# Shaping a minibinder for a Burkholderiales β-barrel protein

A phenylalanine ends the target chain, placing an aromatic ring at the edge of a largely hydrophobic site. The target is an outer membrane protein beta-barrel domain-containing protein from Burkholderiales, and the binder is an 82-residue minibinder that meets it with two helices.

Target: MNVRKISAVLIFLFSSACAHAEGKEFAPLDYATLGVWANTPLGVSARVGLAIPTGNDSAVTVGNEFGLYGSKQFVGYRVAAKGHGVFWGGVDLARWKTRSNPWLADGHTEYYGVEAQVIIFRAGLMFPKGDGHHPRLSLGAGFGF

Starting binder: GPRSEREQRRQLAREERKTLAAFFALAMAMLKRTKKKIKKAKKKIKKNNSKEDREYLAYLKTKKQFIKIVAKMMLELMAALQ

This is the structural model for those sequences.
């Protein structure tokens, strides 16, 4: 099975799963994870990506956060309190890339790790890629889903 | 050397700005789509006003506001990262 066939199968399976979960045809622009955060190391950051439904009140999330002092790529899992698609908490696997003057982390450094969110709070463990750097905590508060 | 590292940092910064621009375009497309769905949801409520439809409309309005805030922050960030 070549790469094109594998990709087509994955896209079809993903689309079918989303349609089944929602009872509608897949429209990826209808599913979003969004937020505004004040956090280490990025500073004030904007979260934007897709929130792919996986059950009644849950979703896999994938996307980016863009902050003044760096950026973050994430893939995660979210749960909702009421089934409105407003997710109250979850976990992410993340990759942070810092620029100059990040909050409580080394500049121009790549970290990878995990992060958890509960309502307006988030906390994570960041492990550096490369020598001469130490693990860091990511702490933040904000709002979004 | 130090000059090679500086050029690598400049290239990475340019790529980050391109990624930011792409996600801004995605956010604007989501906004346009959400506005269309709000219009359709209001029409549906006029014909058959149910609790589920009212809750969906409230969700769409909330999503619209968050997209607007995120997009504004992304524009401000693009300006700051020049």
């Amino acid at each position: 099975m070549n790469v094109r066939k594998i990709s087509a199968v994955l896209i079809f399976l993903f689309s079918s799963a989303c349609a089944h979960a929602e009872g509608k045809e897949f429209a990826p622009l209808d599913y979003a994870t969004l937020g505004v955060w004040a956090n280490t190391p990025l500073g004030v950051s904007a979260r934007v990506g897709l929130a792919i439904p996986t059950g009644n009140d849950s979703a896999v999330t994938v996307g980016n956060e863009f902050g003044l002092y760096g950026s973050k790529q994430f893939v995660g899992y979210r749960v909702a309190a009421k089934g409105h698609g407003v997710f109250w908490g979850g976990v992410d696997l993340a990759r942070w890339k810092t620029r100059s003057n990040p909050w409580l982390a080394d500049g121009h450094t790549e970290y990878y790790g995990v992060e958890a969110q509960v309502i307006i709070f988030r906390a994570g463990l960041m492990f550096p890629k490369g020598d001469g750097h130490h693990p860091r905590l990511s702490l933040g508060a904000g709002f979004g889903f | 050397g130090p000059r090679s590292e500086r050029e690598q940092r400049r290239q990475l910064a340019r790529e980050e700005r391109k990624t930011l621009a792409a996600f801004f375009a995605l956010a604007m497309a989501m906004l346009k789509r959400t506005k269309k769905k709000i219009k359709k949801a209001k029409k549906k409520i006029k014909k058959n006003n149910s609790k589920e439809d009212r809750e969906y409309l409230a969700y769409l309005k909330t999503k619209k506001q968050f997209i607007k805030i995120v997009a504004k922050m992304m524009l401000e960030l693009m300006a700051a990262l020049q």

All structures and outcomes here are computed, so real binding may differ. Each mutant is built on the best design so far and compared with it. Substitutions are always in the binder and come in pairs, so neither can be judged alone.

## L20K + R33A

Problem: In helix 1, binder Leu20 touches target Phe66, while Arg33 lies against target Leu29 and forms a salt bridge with Asp30. What do lysine and alanine do here?

Solution: Predicted affinity is far lower, and no reliable pose emerges. Putting a charge beside an aromatic ring while removing a salt bridge may explain it.

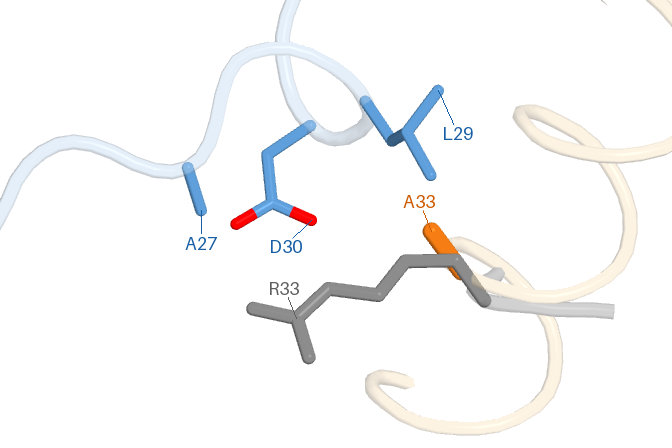
R33A overlaid on the earlier pose near target Leu29 and Asp30, with the old side chain gray, the new one orange and target residues blue. Each close-up shows one of several predicted models, with close polar atoms joined by dashes; some don't hold up in repeat predictions, and the text doesn't count them.

## F23L + L81M

Problem: Binder Phe23 in helix 1 covers target Val48, Gly63, Asn64 and Phe66, and Leu81 in helix 2 meets target Arg99. How do other hydrophobic residues fare?

Solution: The pair is predicted to be very damaging, leaving the pose uncertain. Hydrophobicity alone seems insufficient.

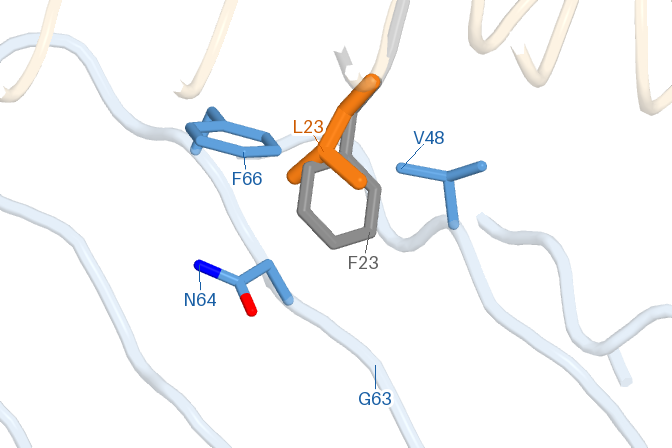
F23L overlaid on the earlier pose near target Val48, Asn64 and Phe66.

## M73F + L77I

Problem: In helix 2, binder Met73 touches target Val36, Ser45 and Ala46, and Leu77 touches target Phe66, Gly67 and Leu68. What happens when both are reshaped?

Solution: The change is predicted to be tolerated, with no clear gain, and is not kept. Phe73 meets target Val36 and Val44, while Ile77 takes over target Ser45, apparently trading one nonpolar fit for another.

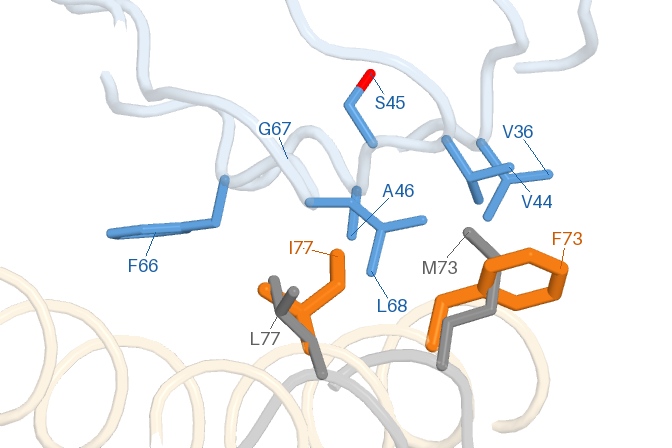
M73F + L77I among target Val36, Val44, Ser45 and Phe66.

## L12E + V70I

Problem: Binder Leu12 in helix 1 has no steady partner, and Val70 in helix 2 only grazes the target strands around Leu34 and Ala46. What follows from glutamate and isoleucine?

Solution: Predicted affinity increases, making this the best design so far. Glu12 also lacks a steady partner, but Ile70 settles onto target Leu34, Gly35 and Ala46. Its extra carbon plausibly fills a gap.

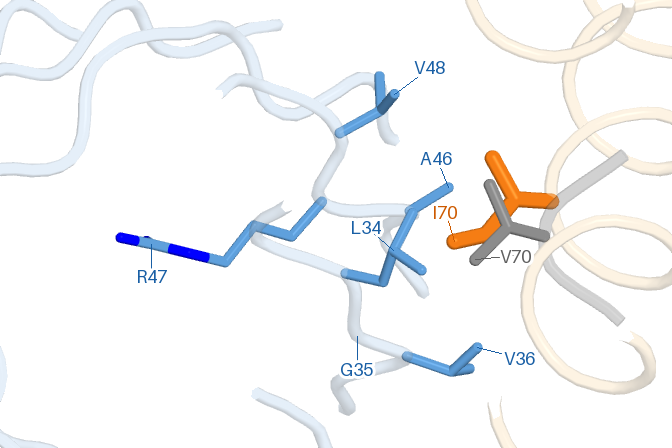
V70I beside target Leu34, Gly35 and Ala46.

## Y56L + I67Y

Problem: In helix 2, binder Tyr56 rests on target His84, and Ile67 on target Leu34. What if the aromatic and aliphatic roles are swapped?

Solution: The modelled interaction gets much weaker. Leu56 hardly reaches target His84, and although Tyr67 keeps target Leu34, helix 1 loses contacts. The bulky ring may disturb the binder's seating.

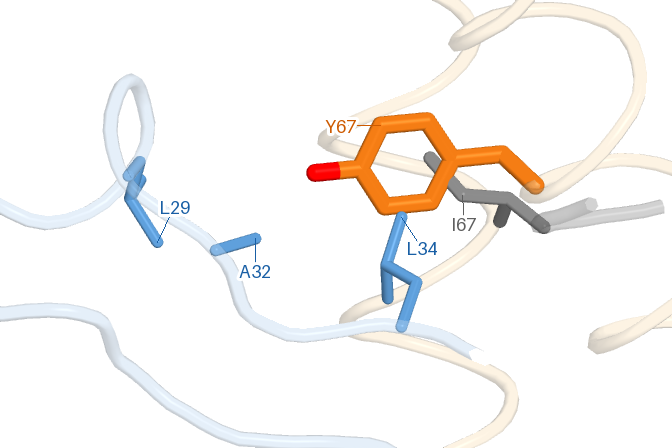
I67Y near target Leu29, Ala32 and Leu34.

## R9L + I70V

Problem: Binder Arg9 in helix 1 leans on target His108, and Ile70 on target Leu34, Gly35 and Ala46. How do leucine and valine compare?

Solution: Predicted affinity is lower. Leu9 retains target His108, but Val70 only brushes the strands, suggesting that it is too short.

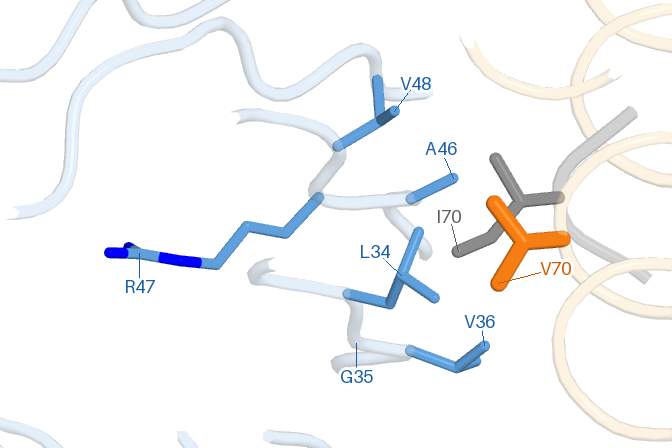
I70V facing target Leu34, Gly35 and Ala46.

## R9D + F66M

Problem: Binder Arg9 touches target His108, while binder Phe66 in helix 2 covers target Phe143, Gly144 and Phe145. What do a charge reversal and a flexible chain bring?

Solution: The pair is predicted to be advantageous and is carried forward. The pose shifts, and Asp9 lies against target Arg99 while hydrogen-bonding to His108 and to the side chain and backbone of Ser100. Met66 adds target Val86 to the old contacts. An acid probably suits the basic patch, and methionine may mould around the rings.

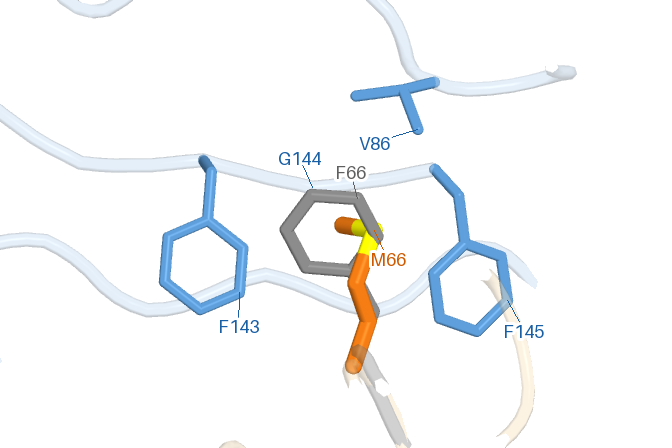
F66M by target Val86, Phe143 and Phe145, with the old binder overlaid on the new pose.

## E5R + E12G

Problem: In helix 1, binder Glu5 now touches target His108, and Glu12 forms a salt bridge with target Lys97. What happens with arginine and glycine?

Solution: Predicted affinity decreases sharply. Arg5 still meets target His108, but Gly12 has no lasting partner and binder Asp9 loses packing. Charge complementarity likely suffers, and glycine may loosen the helix.

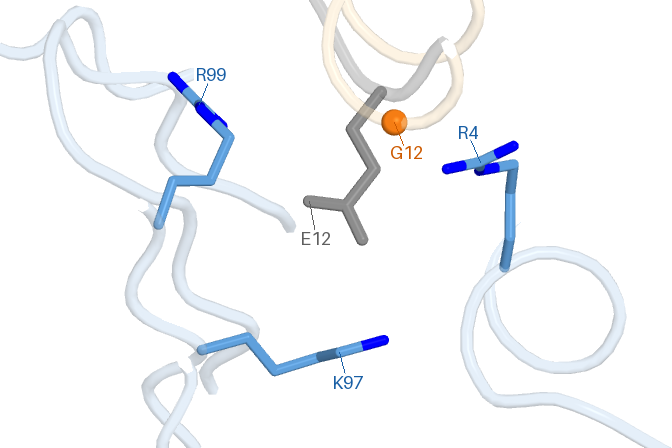
E12G near target Arg4, Lys97 and Arg99.

## L20I + I70V

Problem: Binder Leu20 touches target Phe66, and Ile70 spans target Leu34, Gly35, Val36 and Phe143. Do these conservative substitutions matter?

Solution: The modelled interaction gets weaker. Ile20 keeps its partner, but Val70 again makes only glancing contact, the pose moves, and binder Asp9 loses its bond to the target Ser100 backbone. This strengthens the case for isoleucine at 70.

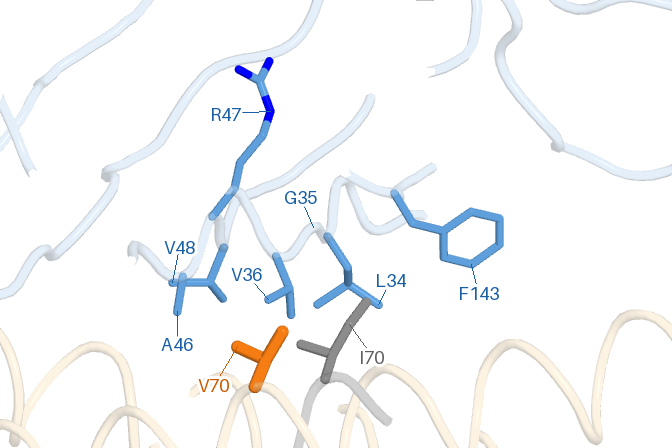
I70V near target Leu34, Val36 and Phe143.

## R33V + M66V

Problem: Binder Arg33 lies along target Glu25, Phe26 and Leu29 and pairs with Asp30. Binder Met66 covers target Val86 and Phe143 through Phe145. What does valine do at both?

Solution: The mutant is predicted to be highly damaging. Val33 merely skims target Pro28, both binder salt bridges to Asp30 vanish, and Val66 retains only target Phe143 and Phe145. Both positions seem to need reach.

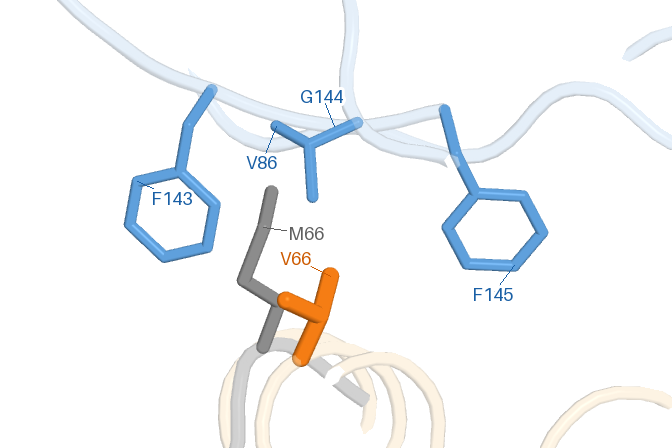
M66V beside target Val86, Phe143 and Phe145.

## D9T + L26M

Problem: Binder Asp9 hydrogen-bonds to target Ser100 and His108, and Leu26 in helix 1 touches target Leu29. How do threonine and methionine fare?

Solution: Predicted affinity is much lower. Thr9 touches target His108 without those bonds, and Met26 makes only faint contacts. A hydroxyl appears a poor stand-in for the carboxylate.

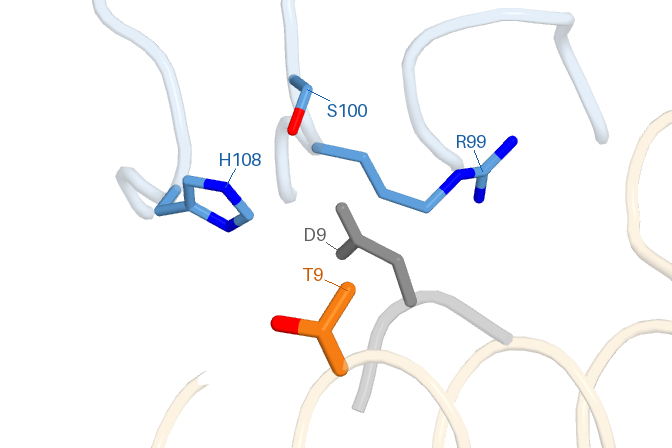
D9T near target Arg99, Ser100 and His108.

## E16P + A80R

Problem: Binder Glu16 in helix 1 touches target Phe66, bonds to the Gly67 backbone and pairs with Arg99. Binder Ala80 in helix 2 grazes target Leu68. What do proline and arginine change?

Solution: Predicted affinity decreases. Arg80 reaches target Leu68, but Pro16 keeps only target Phe66. The missing polar bonds and proline's strain on a helix probably outweigh the gain.

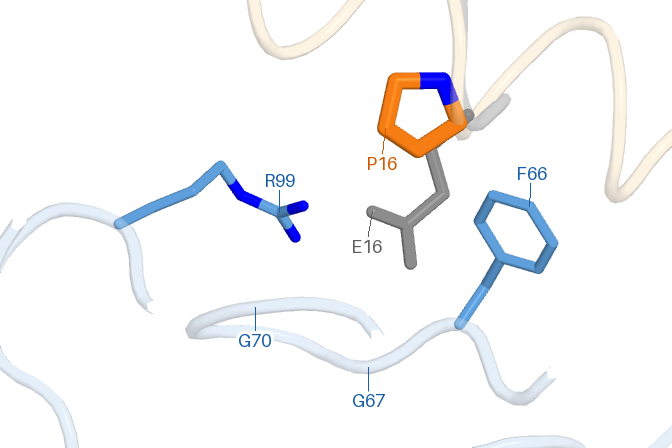
E16P near target Phe66, Gly67 and Arg99.

## K37H + L81W

Problem: Binder Lys37 in helix 1 forms a salt bridge with target Asp30, and Leu81 now only skims target Gly67, Leu68 and Arg99. What do ring side chains offer?

Solution: The modelled interaction gets far weaker. His37 scarcely meets target Asp30, and Trp81 gains no firm contact. Losing the polar link may contribute, though the contacts hardly explain so large a drop.

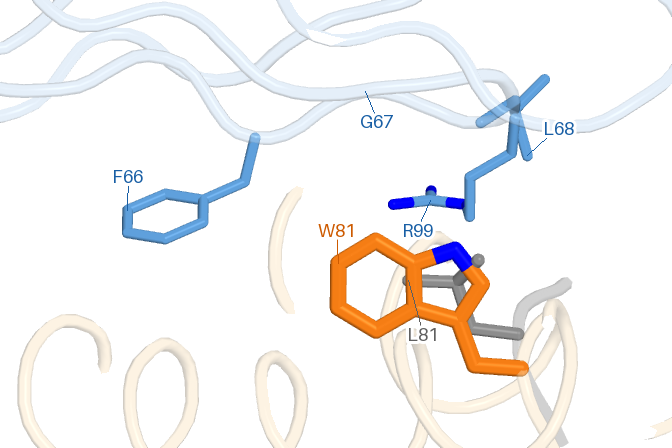
L81W near target Gly67, Leu68 and Arg99.

## D9E + F23Y

Problem: Binder Asp9 bonds to target Ser100 and His108, while Phe23 touches target Ile11, Val48 and Phe66. What does slightly enlarging each do?

Solution: The pair is predicted to be strongly damaging. Glu9 keeps its bonds to target Ser100 but not His108, and Tyr23 loses target Ile11. The longer acid may fit poorly, or the hydroxyl may be unwelcome among nonpolar neighbours.

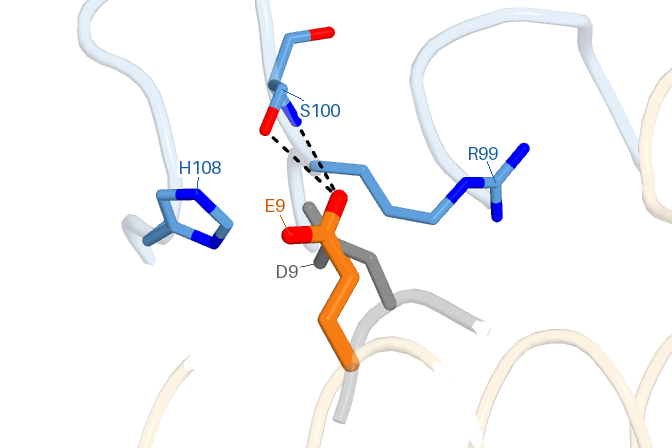
D9E beside target Arg99, Ser100 and His108.

## M66I + A80Y

Problem: Binder Met66 covers target Val86 and Phe143 through Phe145, and Ala80 lies just off target Leu68. How do isoleucine and tyrosine perform?

Solution: Predicted affinity is far lower, although Tyr80 reaches target Leu68. Ile66 loses target Gly144, and binder Ile70 loses Phe143, as with valine at 66. Branching near the backbone may be a poor fit here.

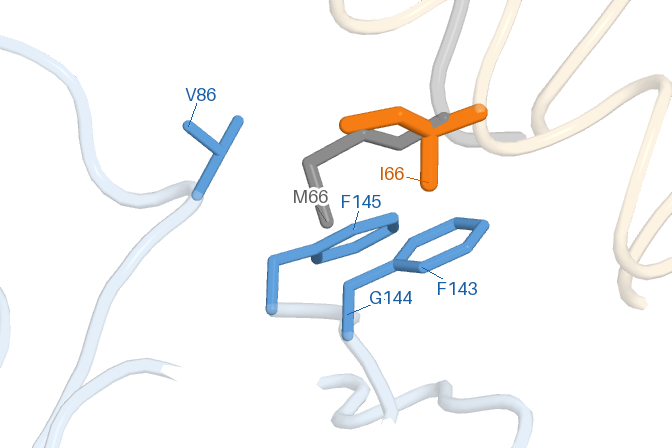
M66I among target Val86, Phe143, Gly144 and Phe145.

## D9R + K36R

Problem: Binder Asp9 sits against target Arg99 and bonds to Ser100 and His108, whereas Lys36 in helix 1 has no steady partner. What does arginine do at each?

Solution: Predicted affinity decreases steeply. Arg36 finds no stable contact, and Arg9 merely touches target His108. Lost hydrogen bonds and repulsion from target Arg99 are likely causes.

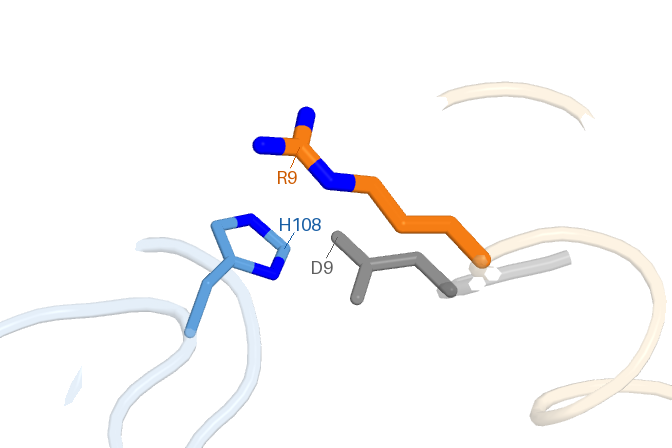
D9R near target His108, with the old binder overlaid on the new pose.

## F23M + K37Q

Problem: Binder Phe23 touches target Ile11, Val48 and Phe66, and Lys37 pairs with target Asp30. What happens with methionine and glutamine?

Solution: The modelled interaction gets stronger, giving a new best design so far. Met23 meets target Ala46, Val48 and Phe66, and Gln37 hydrogen-bonds to Asp30, so a charge at 37 seems dispensable. Binder Leu26 moves onto target Phe14, Ser15 and Cys18, perhaps helped by methionine's flexibility.

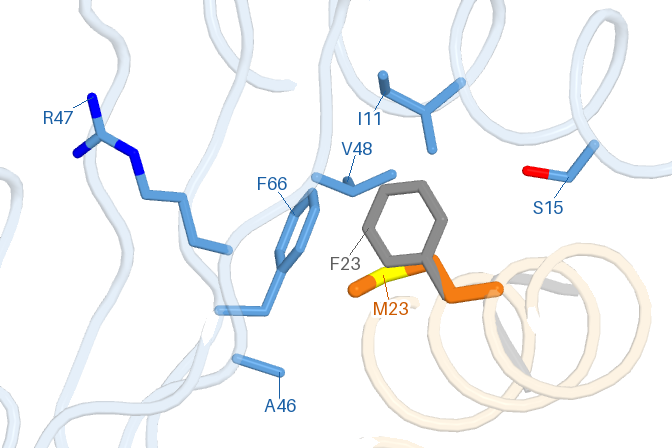
F23M near target Ile11, Ala46, Val48 and Phe66.

## M23Q + A25G

Problem: Binder Met23 rests on target Ala46, Val48 and Phe66, and Ala25 in helix 1 brushes target Ala19. How do glutamine and glycine compare?

Solution: Predicted affinity is lower, so the pair is dropped. Gln23 retains only target Val48, and Gly25 has no steady contact. An amide probably suits this nonpolar patch poorly, and glycine may weaken the helix.

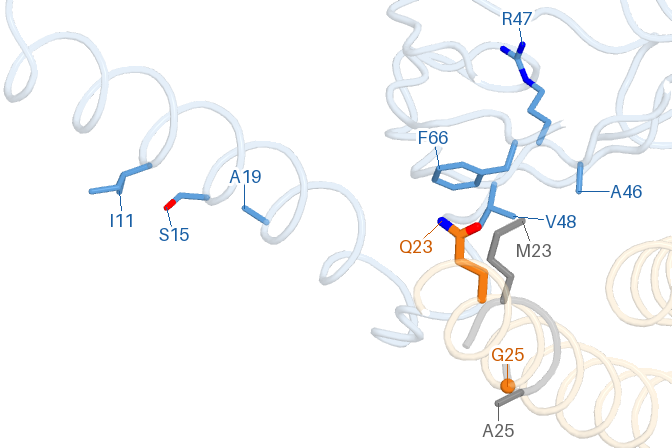
M23Q + A25G near target Ala19, Ala46, Val48 and Phe66.

## What the target wants

The best design overall carries R9D + L12E + F23M + K37Q + F66M + V70I. Its predicted affinity is far higher than at the start, and its interface is modelled with confidence.

Final binder: GPRSEREQDRQEAREERKTLAAMFALAMAMLKRTKKQIKKAKKKIKKNNSKEDREYLAYLKTKKQMIKIIAKMMLELMAALQ

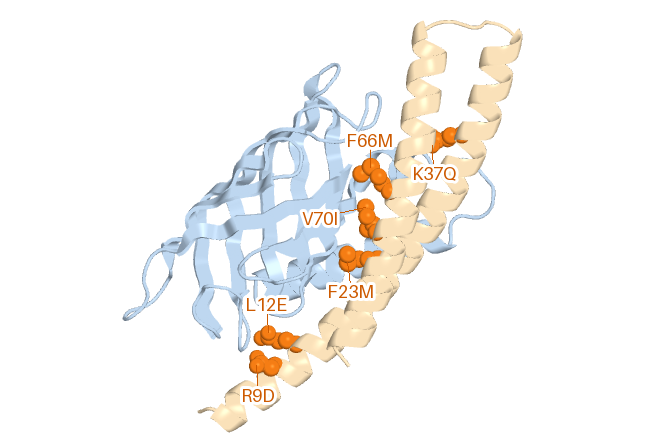
The final complex, with the target pale blue, the binder pale orange and side chains that differ from the start as orange spheres.

The predictions favor a hydrophobic centre. Flexible methionines suit binder position 23, over target Ala46, Val48 and Phe66, and position 66, over target Val86, Phe143 and Phe145. Isoleucine at 70 fills the space by target Leu34 and Val36, with nonpolar residues at 73 and 77 extending the cover.

Around this centre, they favor matched polar groups. Binder Asp9 bonds to target Ser100 and His108, Glu12 pairs with target Arg4, and Glu16 with target Arg99. Binder Arg33 and Gln37 both hold target Asp30.

Although no substitution is tested alone, the predictions argue against replacing Asp9, stripping the acids from 12 and 16, or shortening Arg33. They also disfavor leucine, tyrosine or glutamine at 23, valine or isoleucine at 66, valine at 70, and glycine or proline within helix 1.